Antibody mutations against a DUF1127 domain-containing protein

The binder covers a surface of short helices and the loop between two of them, in the C-terminal half of a DUF1127 domain-containing protein from Roseobacteraceae. This patch mixes leucines and a methionine with serines and acidic residues. All structures and binding effects described here are predicted by computation, and none is measured.

Target sequence: METTYTANSTTSWFSAPIEALRVNLQKRKIYRQTYCELSSLSDRALADLGLSRSMIKSLAREAAYGA

Starting antibody Fv: VH: QVQLQESGPGLVKPSETLSLTCTVSGGSSSGRVSLWGWIRQPPGKGLEWIGSIYDGEDTYYNPSLKSRVTISVDTSKNQFSLKMNSMTAADTAVYYCARLRLKLDFSPILKTLFYFDYWGQGTLVTVSS VL: QSALTQPPSVSGAPGQRVAISCTGSSAPIGRYNGVHWYQQLPRTAPKLLIYGNNKRPSGVPDRFSGSQSGTSASLVITGLQPEDEADYFCQSRQRGRPMLVFGTGTKVTVL

Backbone model:
Amino acid sequence: METTYTANSTTSWFSAPIEALRVNLQKRKIYRQTYCELSSLSDRALADLGLSRSMIKSLAREAAYGA
Amino acid sequence: QVQLQESGPGLVKPSETLSLTCTVSGGSSSGRVSLWGWIRQPPGKGLEWIGSIYDGEDTYYNPSLKSRVTISVDTSKNQFSLKMNSMTAADTAVYYCARLRLKLDFSPILKTLFYFDYWGQGTLVTVSS
Amino acid sequence: QSALTQPPSVSGAPGQRVAISCTGSSAPIGRYNGVHWYQQLPRTAPKLLIYGNNKRPSGVPDRFSGSQSGTSASLVITGLQPEDEADYFCQSRQRGRPMLVFGTGTKVTVL
């Protein structure tokens, strides 16, 4: 039998769909938070960061879903 | 894994226009364009940023080159291009294309990170005068 | 037009520690930007070594590390190996729109 405390393989398979959903919801939250934070910045604050408003959507997408 | 390859002429006459293309493979999704950049390096010298393009929309150029440079993207071919007018001997260099990343860093103050994570092998362009 | 200054060369014996500085004359290293480092082996393209001051991409040995303080950044190589003989460039963004700037470059020689 199992000798000690060790994660076993049967536990990992039935938690995978729940973990995938949780990760996707996390990414959607990161996207919205990033988008809102950057959108609330003044044009001057964005410029100091090297950003224009046209970059905000792509930057939020990268933060949430980026490689 | 993303791979980039420069293509174009290796020899350009003075006053003529350089045209280079970078072909992106191994990671692009259809209809999505990351940021892309062009960098050059004269033989035995350092790296000089030429310009970058963001999602096929906004372009940013080194001010010293801005009047002569155009960068464009063809997403249908997974390519982006550099056009540089009025070439001189001083423009002889290895030209690299590269993928530009833009990330946020909150540690401890919000910063933006603009860096090149994948580079092409480079192509030597000689301007003979 | 580059505002990032690096020493032209540094050297060390195998196993030693070398450090490469990267300093800005007009504050391209500061509050709103990070510093990135590239390794360029002889006759090859540059390769990302460190990004965001101190972050290592997958595959970069932990003997490479980076830091930033004020208007200066540093790349440190510990346990110097013969294969580390290369040119090293820092890179950041000038204040304003994405105006990218590379450092002057440092040749690392392994004795």

Binder residues are marked HC (heavy chain) or LC (light chain) and numbered sequentially along each chain; unmarked residues belong to the target. Each variant is built on and compared with the current lead, initially the starting Fv.

1. Q: What happens with HC p.Glu57Arg and HC p.Pro108Gly?
A: The variant is predicted to bind better and becomes the current lead. Neither position, in CDR-H2 and CDR-H3 respectively, holds a steady target contact before or after, and HC Asp55 loses its hydrogen bond to Ser58. The contacts do not explain the gain, and neither mutation can be credited alone.

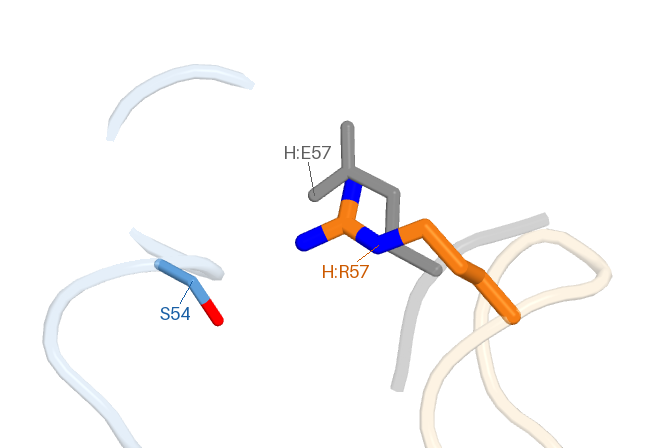
HC p.Glu57Arg is shown with target Ser54; in the close-ups, the old side chain is gray, the new one orange and target residues blue. Each close-up shows one of several predicted models, with close polar atoms joined by dashes; the text goes by what most predictions agree on, which may be fewer bonds.

2. Q: How does HC p.Val33Ala fare together with HC p.Lys111Tyr?
A: The pair comes out behind in the prediction and is dropped. In CDR-H1, HC Val33 rests against Ser58, whereas the shorter alanine only grazes Ser58 and Arg61. In CDR-H3, tyrosine loses the lysine's faint contact with Leu49. HC Lys103 gains packing on Glu62, but contacts with Glu37, Gly50 and the Asp48 backbone are lost elsewhere. Looser packing is a plausible cause.

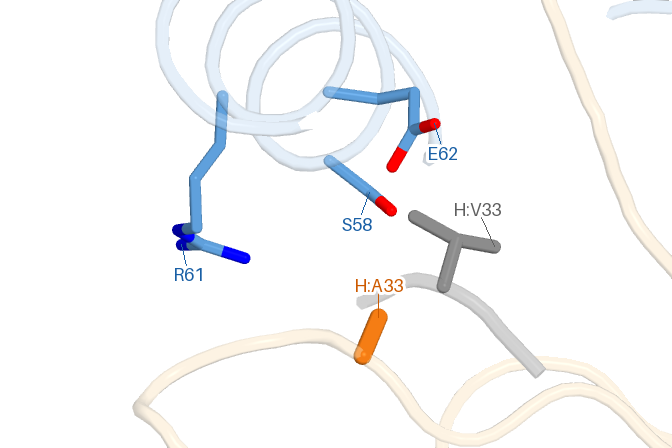
HC p.Val33Ala is shown with target Ser58, Arg61 and Glu62.

3. Q: What follows from LC p.Pro28Asn and LC p.Pro98Leu?
A: This variant outperforms the current lead in silico and replaces it. LC position 28, in CDR-L1, has no stable contact either way. In CDR-L3, the proline's packing on Gly50 gives way to light leucine contacts with Gly50 and Met55, while HC Tyr54 gains a hydrogen bond to Ser58. Removing prolines may let the loops settle differently, though the two effects cannot be separated.

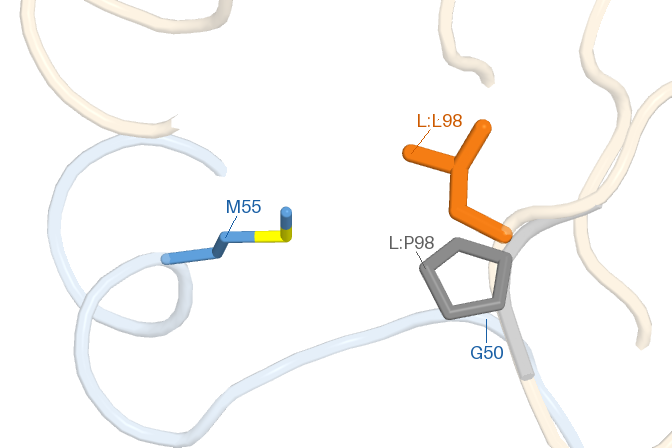
LC p.Pro98Leu is shown with target Gly50 and Met55.

4. Q: What does HC p.Thr112Ile do on its own?
A: It is predicted to bind far worse and is rejected. HC Thr112, in CDR-H3, hydrogen-bonds to the Leu49 backbone and nestles against Leu49 and Leu51. With isoleucine, the model finds no reliable placement for the binder. Isoleucine keeps the branched shape but is larger and lacks the hydroxyl, suggesting that this spot needs a small hydrogen-bonding side chain.

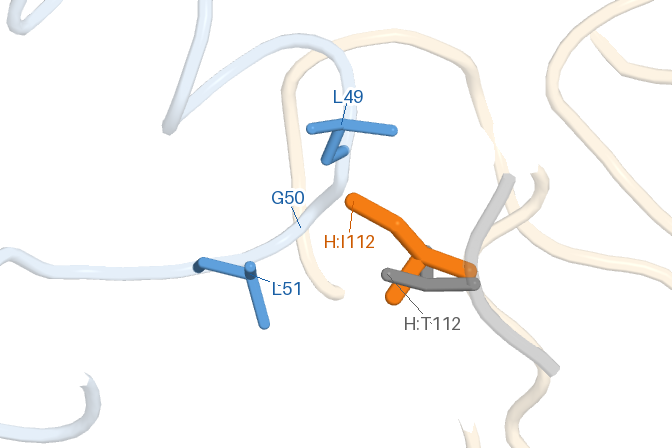
HC p.Thr112Ile is shown with target Leu49, Gly50 and Leu51, the variant laid onto the earlier design's pose.

5. Q: How do HC p.Leu102Ser and LC p.Arg97Trp compare with the current lead?
A: They fall far behind in the prediction and are discarded. HC Leu102, in CDR-H3, lies against Leu51 and Leu59; small, polar serine merely brushes Leu59 and Glu62. In CDR-L3, the backbone hydrogen bond from LC Arg97 to Ala47 disappears with tryptophan, and packing on Asp48 passes from LC Arg95 to LC Tyr32. Either the lost hydrophobic cover or the lost bond could be responsible.

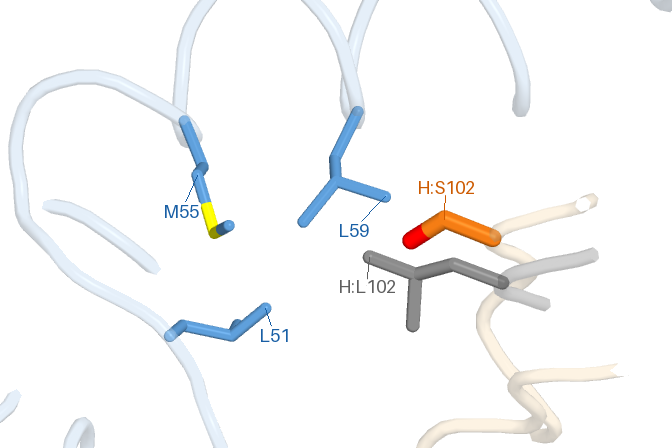
HC p.Leu102Ser is shown with target Leu51, Met55 and Leu59.

6. Q: What about HC p.Leu102Ala with HC p.Thr112Tyr?
A: By the model, this variant is far less likely to bind, so the current lead stays. Both original side chains touch Leu51, and the variant has no dependable pose. Alanine probably leaves a gap, while tyrosine's hydroxyl sits on a bulky ring, poorly placed to mimic threonine's bond to Leu49. Either could account for the result.

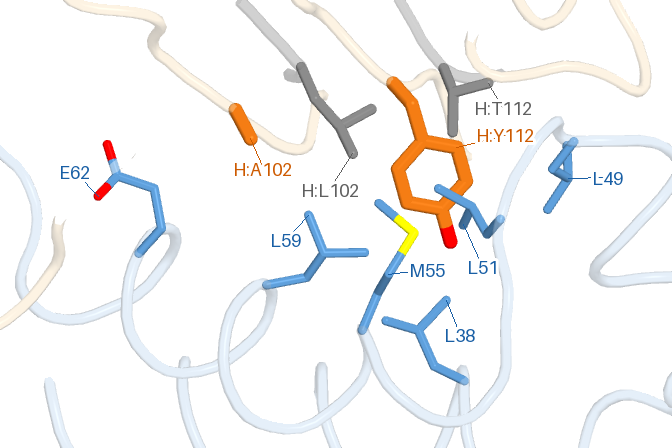
HC p.Thr112Tyr and HC p.Leu102Ala are shown with target Leu38, Leu49, Leu51, Met55, Leu59 and Glu62.

7. Q: How does the model treat HC p.Leu110Asn plus LC p.Arg95Ser?
A: The variant underperforms by a wide margin in silico and is set aside. In CDR-H3, asparagine still meets Leu49 as HC Leu110 does, but it puts a polar amide against a greasy side chain. In CDR-L3, serine keeps little of the arginine's contact with Asp48 and removes a positive charge beside that acid. Both may matter, and new heavy-chain contacts with Leu59, Glu62 and Ala67 do not compensate.

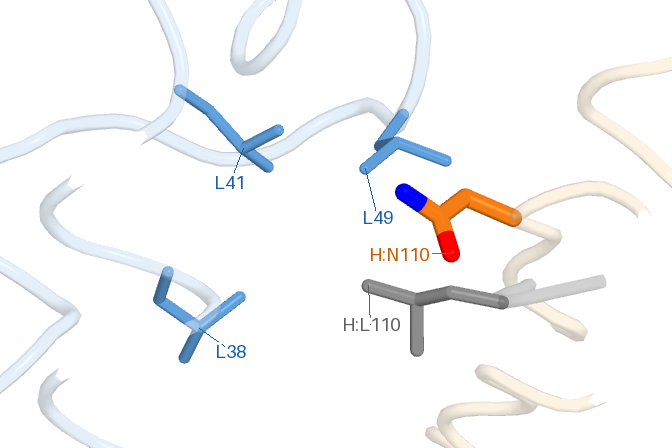
HC p.Leu110Asn is shown with target Leu38, Leu41 and Leu49.

8. Q: What is the effect of HC p.Arg32Glu?
A: It comes out ahead in the prediction and is carried forward as the current lead. The CDR-H1 arginine hardly reaches Glu62, whereas glutamate packs against the terminal Ala67. Neighbouring HC Val33 gains contact with Leu59 and a backbone hydrogen bond to Glu62. Trading arginine for an acid near Glu62 looks unfavorable by charge alone, so the benefit may come from a better-seated loop.

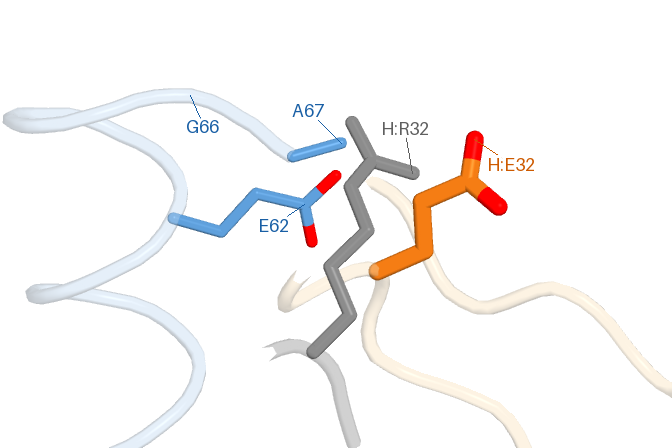
HC p.Arg32Glu is shown with target Glu62, Gly66 and Ala67.

9. Q: What results from HC p.Phe114Trp and LC p.Gly96Ile?
A: The variant is predicted to bind worse and is not kept. In CDR-H3, tryptophan extends the phenylalanine's Gly50 contact to Leu51 and Met55 and hydrogen-bonds to the Leu49 backbone. In CDR-L3, isoleucine only skims Ala47 and Asp48, as glycine does. However, LC Arg93 loses its bond to the Leu49 backbone, and LC Arg97 its bond to Ala47. Added bulk at either site may displace CDR-L3.

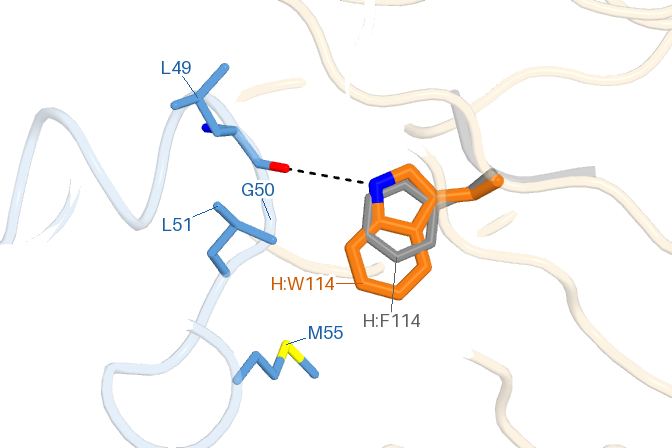
HC p.Phe114Trp is shown with target Leu49, Gly50, Leu51 and Met55.

10. Q: Where do HC p.Arg57Asn and HC p.Phe106Tyr leave the design?
A: Predicted binding is about the same, and the current lead stands. HC position 57 still has no steady partner, and either aromatic ring at HC position 106, in CDR-H3, only brushes Thr34 and Glu37. Both sites appear peripheral, and the arginine seems dispensable.

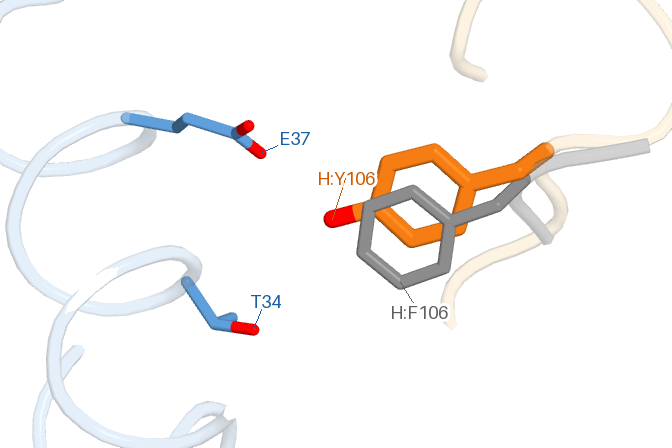
HC p.Phe106Tyr is shown with target Thr34 and Glu37.

11. Q: How does HC p.Gly31Glu perform alongside HC p.Tyr54Ile?
A: The pair is less likely to bind, by the model, and is dropped. Where the CDR-H1 glycine grazes Glu62 and Ala67, glutamate forms a salt bridge with Arg61 and leans on Tyr65. In CDR-H2, isoleucine gives up the tyrosine's hydrogen bond to Ser58 and most of its Met55 contact. HC Leu104 also leaves Leu59, although contacts with Ser58, Glu37 and Asp48 form elsewhere. The lost hydrophobic packing may outweigh these gains.

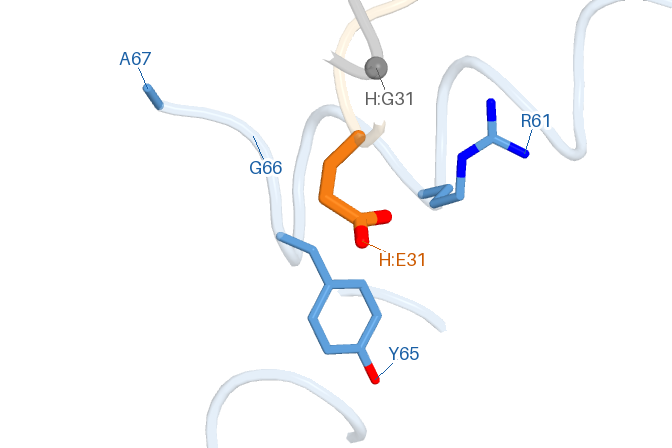
HC p.Gly31Glu is shown with target Arg61, Tyr65, Gly66 and Ala67.

12. Q: What happens with HC p.Arg57Lys and HC p.Leu102Phe?
A: The variant is predicted to bind much worse and is rejected. Lysine, like arginine, makes no lasting contact. Phenylalanine lies against Leu59 and Ala63 instead of Leu51 and Leu59, and the binder shifts. HC Val33 loses its hold on Ser58, Leu59 and Glu62, while HC Leu35 and HC Asp55 find new partners. Since HC position 57 appears tolerant, an oversized ring is the likelier cause.

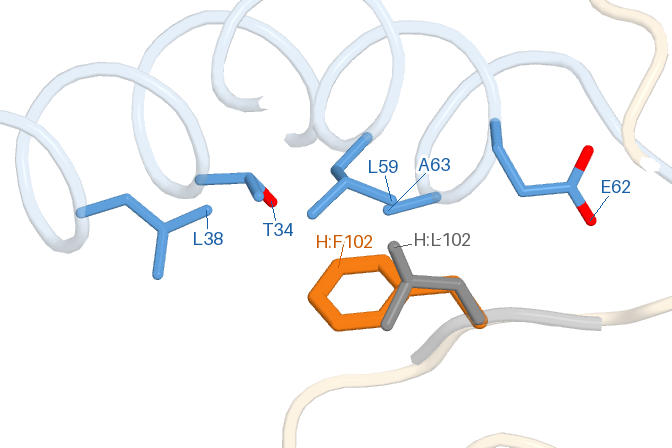
HC p.Leu102Phe is shown with target Thr34, Leu38, Leu59, Glu62 and Ala63, the old binder laid onto the new pose.

13. Q: How do HC p.Val33Gln and LC p.Leu98Gly fare?
A: They underperform in silico, leaving the current lead in place. Glutamine keeps packing on Glu62 but loses the backbone bond to it and the valine's contacts with Ser58 and Leu59. Glycine removes the leucine's light touch on Gly50 and Met55. Hydrogen bonds from HC Tyr54 to Ser58 and from LC Arg97 to Ala47 also vanish. A compact hydrophobe may suit HC position 33 best, though glycine could share the blame.

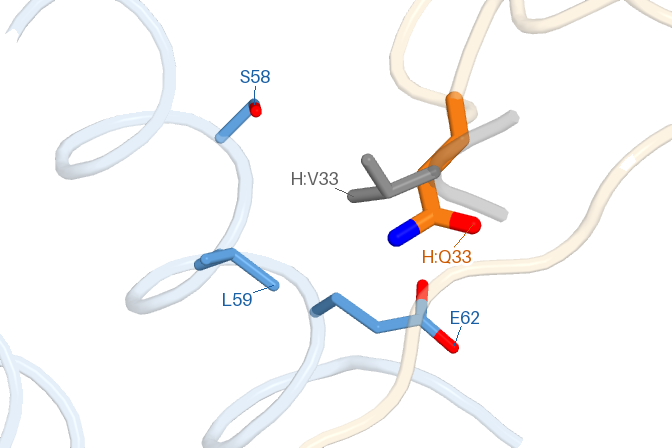
HC p.Val33Gln is shown with target Ser58, Leu59 and Glu62.

14. Q: What does HC p.Leu102Val do by itself?
A: It comes out about level in the prediction and is not adopted. Valine keeps Leu59 but gives up Leu51, which HC Phe114 now covers; HC Leu35 and HC Tyr54 add packing on Met55 and Ser54, respectively. Alongside the serine, alanine and phenylalanine variants, this suggests that a medium-sized aliphatic side chain is what matters.

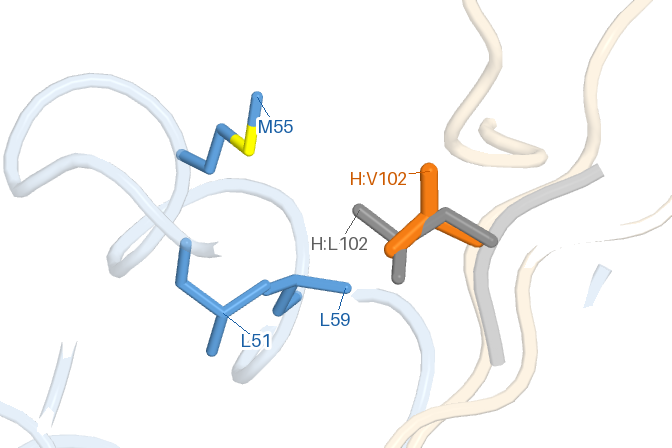
HC p.Leu102Val is shown with target Leu51, Met55 and Leu59.

15. Q: What is the effect of LC p.Leu98Met?
A: The model finds it about as likely to bind, so leucine stays. Methionine keeps the faint Gly50 contact and loses the one with Met55. This lightly engaged position seems to accept either hydrophobic side chain.

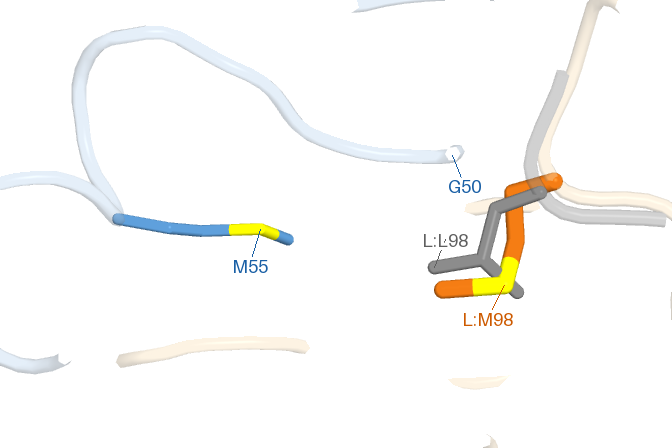
LC p.Leu98Met is shown with target Gly50 and Met55.

16. Q: How does HC p.Ser30Thr compare?
A: It performs about the same in silico and is not carried forward. The CDR-H1 serine just brushes Ala67, and threonine has no steady contact. So marginal an interaction probably contributes little.

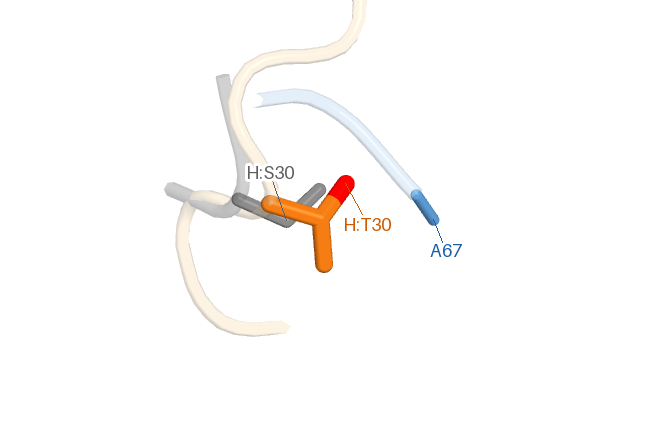
HC p.Ser30Thr is shown with target Ala67.

The best design overall is variant 8, which carries HC p.Arg32Glu, HC p.Glu57Arg, HC p.Pro108Gly, LC p.Pro28Asn and LC p.Pro98Leu. It is predicted to bind far better than the starting Fv, with a confidently modelled interface.

Final sequence: VH: QVQLQESGPGLVKPSETLSLTCTVSGGSSSGEVSLWGWIRQPPGKGLEWIGSIYDGRDTYYNPSLKSRVTISVDTSKNQFSLKMNSMTAADTAVYYCARLRLKLDFSGILKTLFYFDYWGQGTLVTVSS VL: QSALTQPPSVSGAPGQRVAISCTGSSANIGRYNGVHWYQQLPRTAPKLLIYGNNKRPSGVPDRFSGSQSGTSASLVITGLQPEDEADYFCQSRQRGRLMLVFGTGTKVTVL

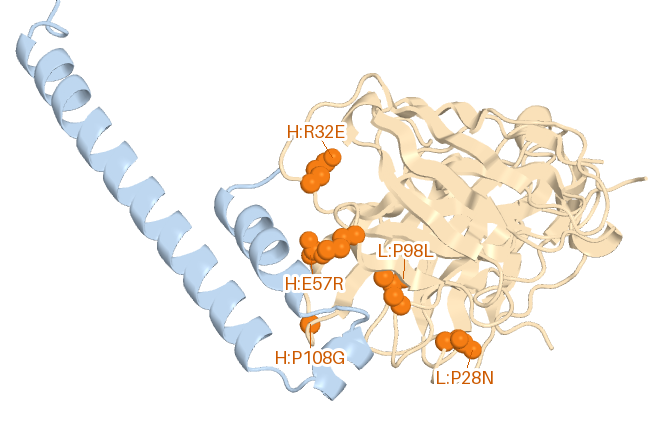
The final complex is shown with the target pale blue, the binder pale orange and side chains that differ from the start as orange spheres.

The predictions favor a binder that covers the target's Leu49, Leu51, Met55 and Leu59 with hydrophobic side chains while hydrogen-bonding to the backbone from Ala47 to Leu49. The clearest preference is for small, hydroxyl-bearing HC Thr112. HC position 102 suits leucine or valine, and paired mutations point less firmly to HC Val33, HC Tyr54 and HC Leu110. HC Glu32 is the only mutation with an isolated predicted benefit.

Around this core, LC Arg93, LC Arg95 and LC Arg97 engage the stretch from Ala47 to Gly50. HC Arg101 pairs with Glu62, HC Asp58 and HC Tyr60 hydrogen-bond to Ser54 and Ser52, and HC Leu104 lies on Leu59, though these heavy-chain residues go untested. The predictions argue against bulk at HC position 112, very small or aromatic residues at HC position 102, polar substitutions over the target's leucines, and new contacts gained at the expense of CDR-L3's hydrogen bonds to the target backbone.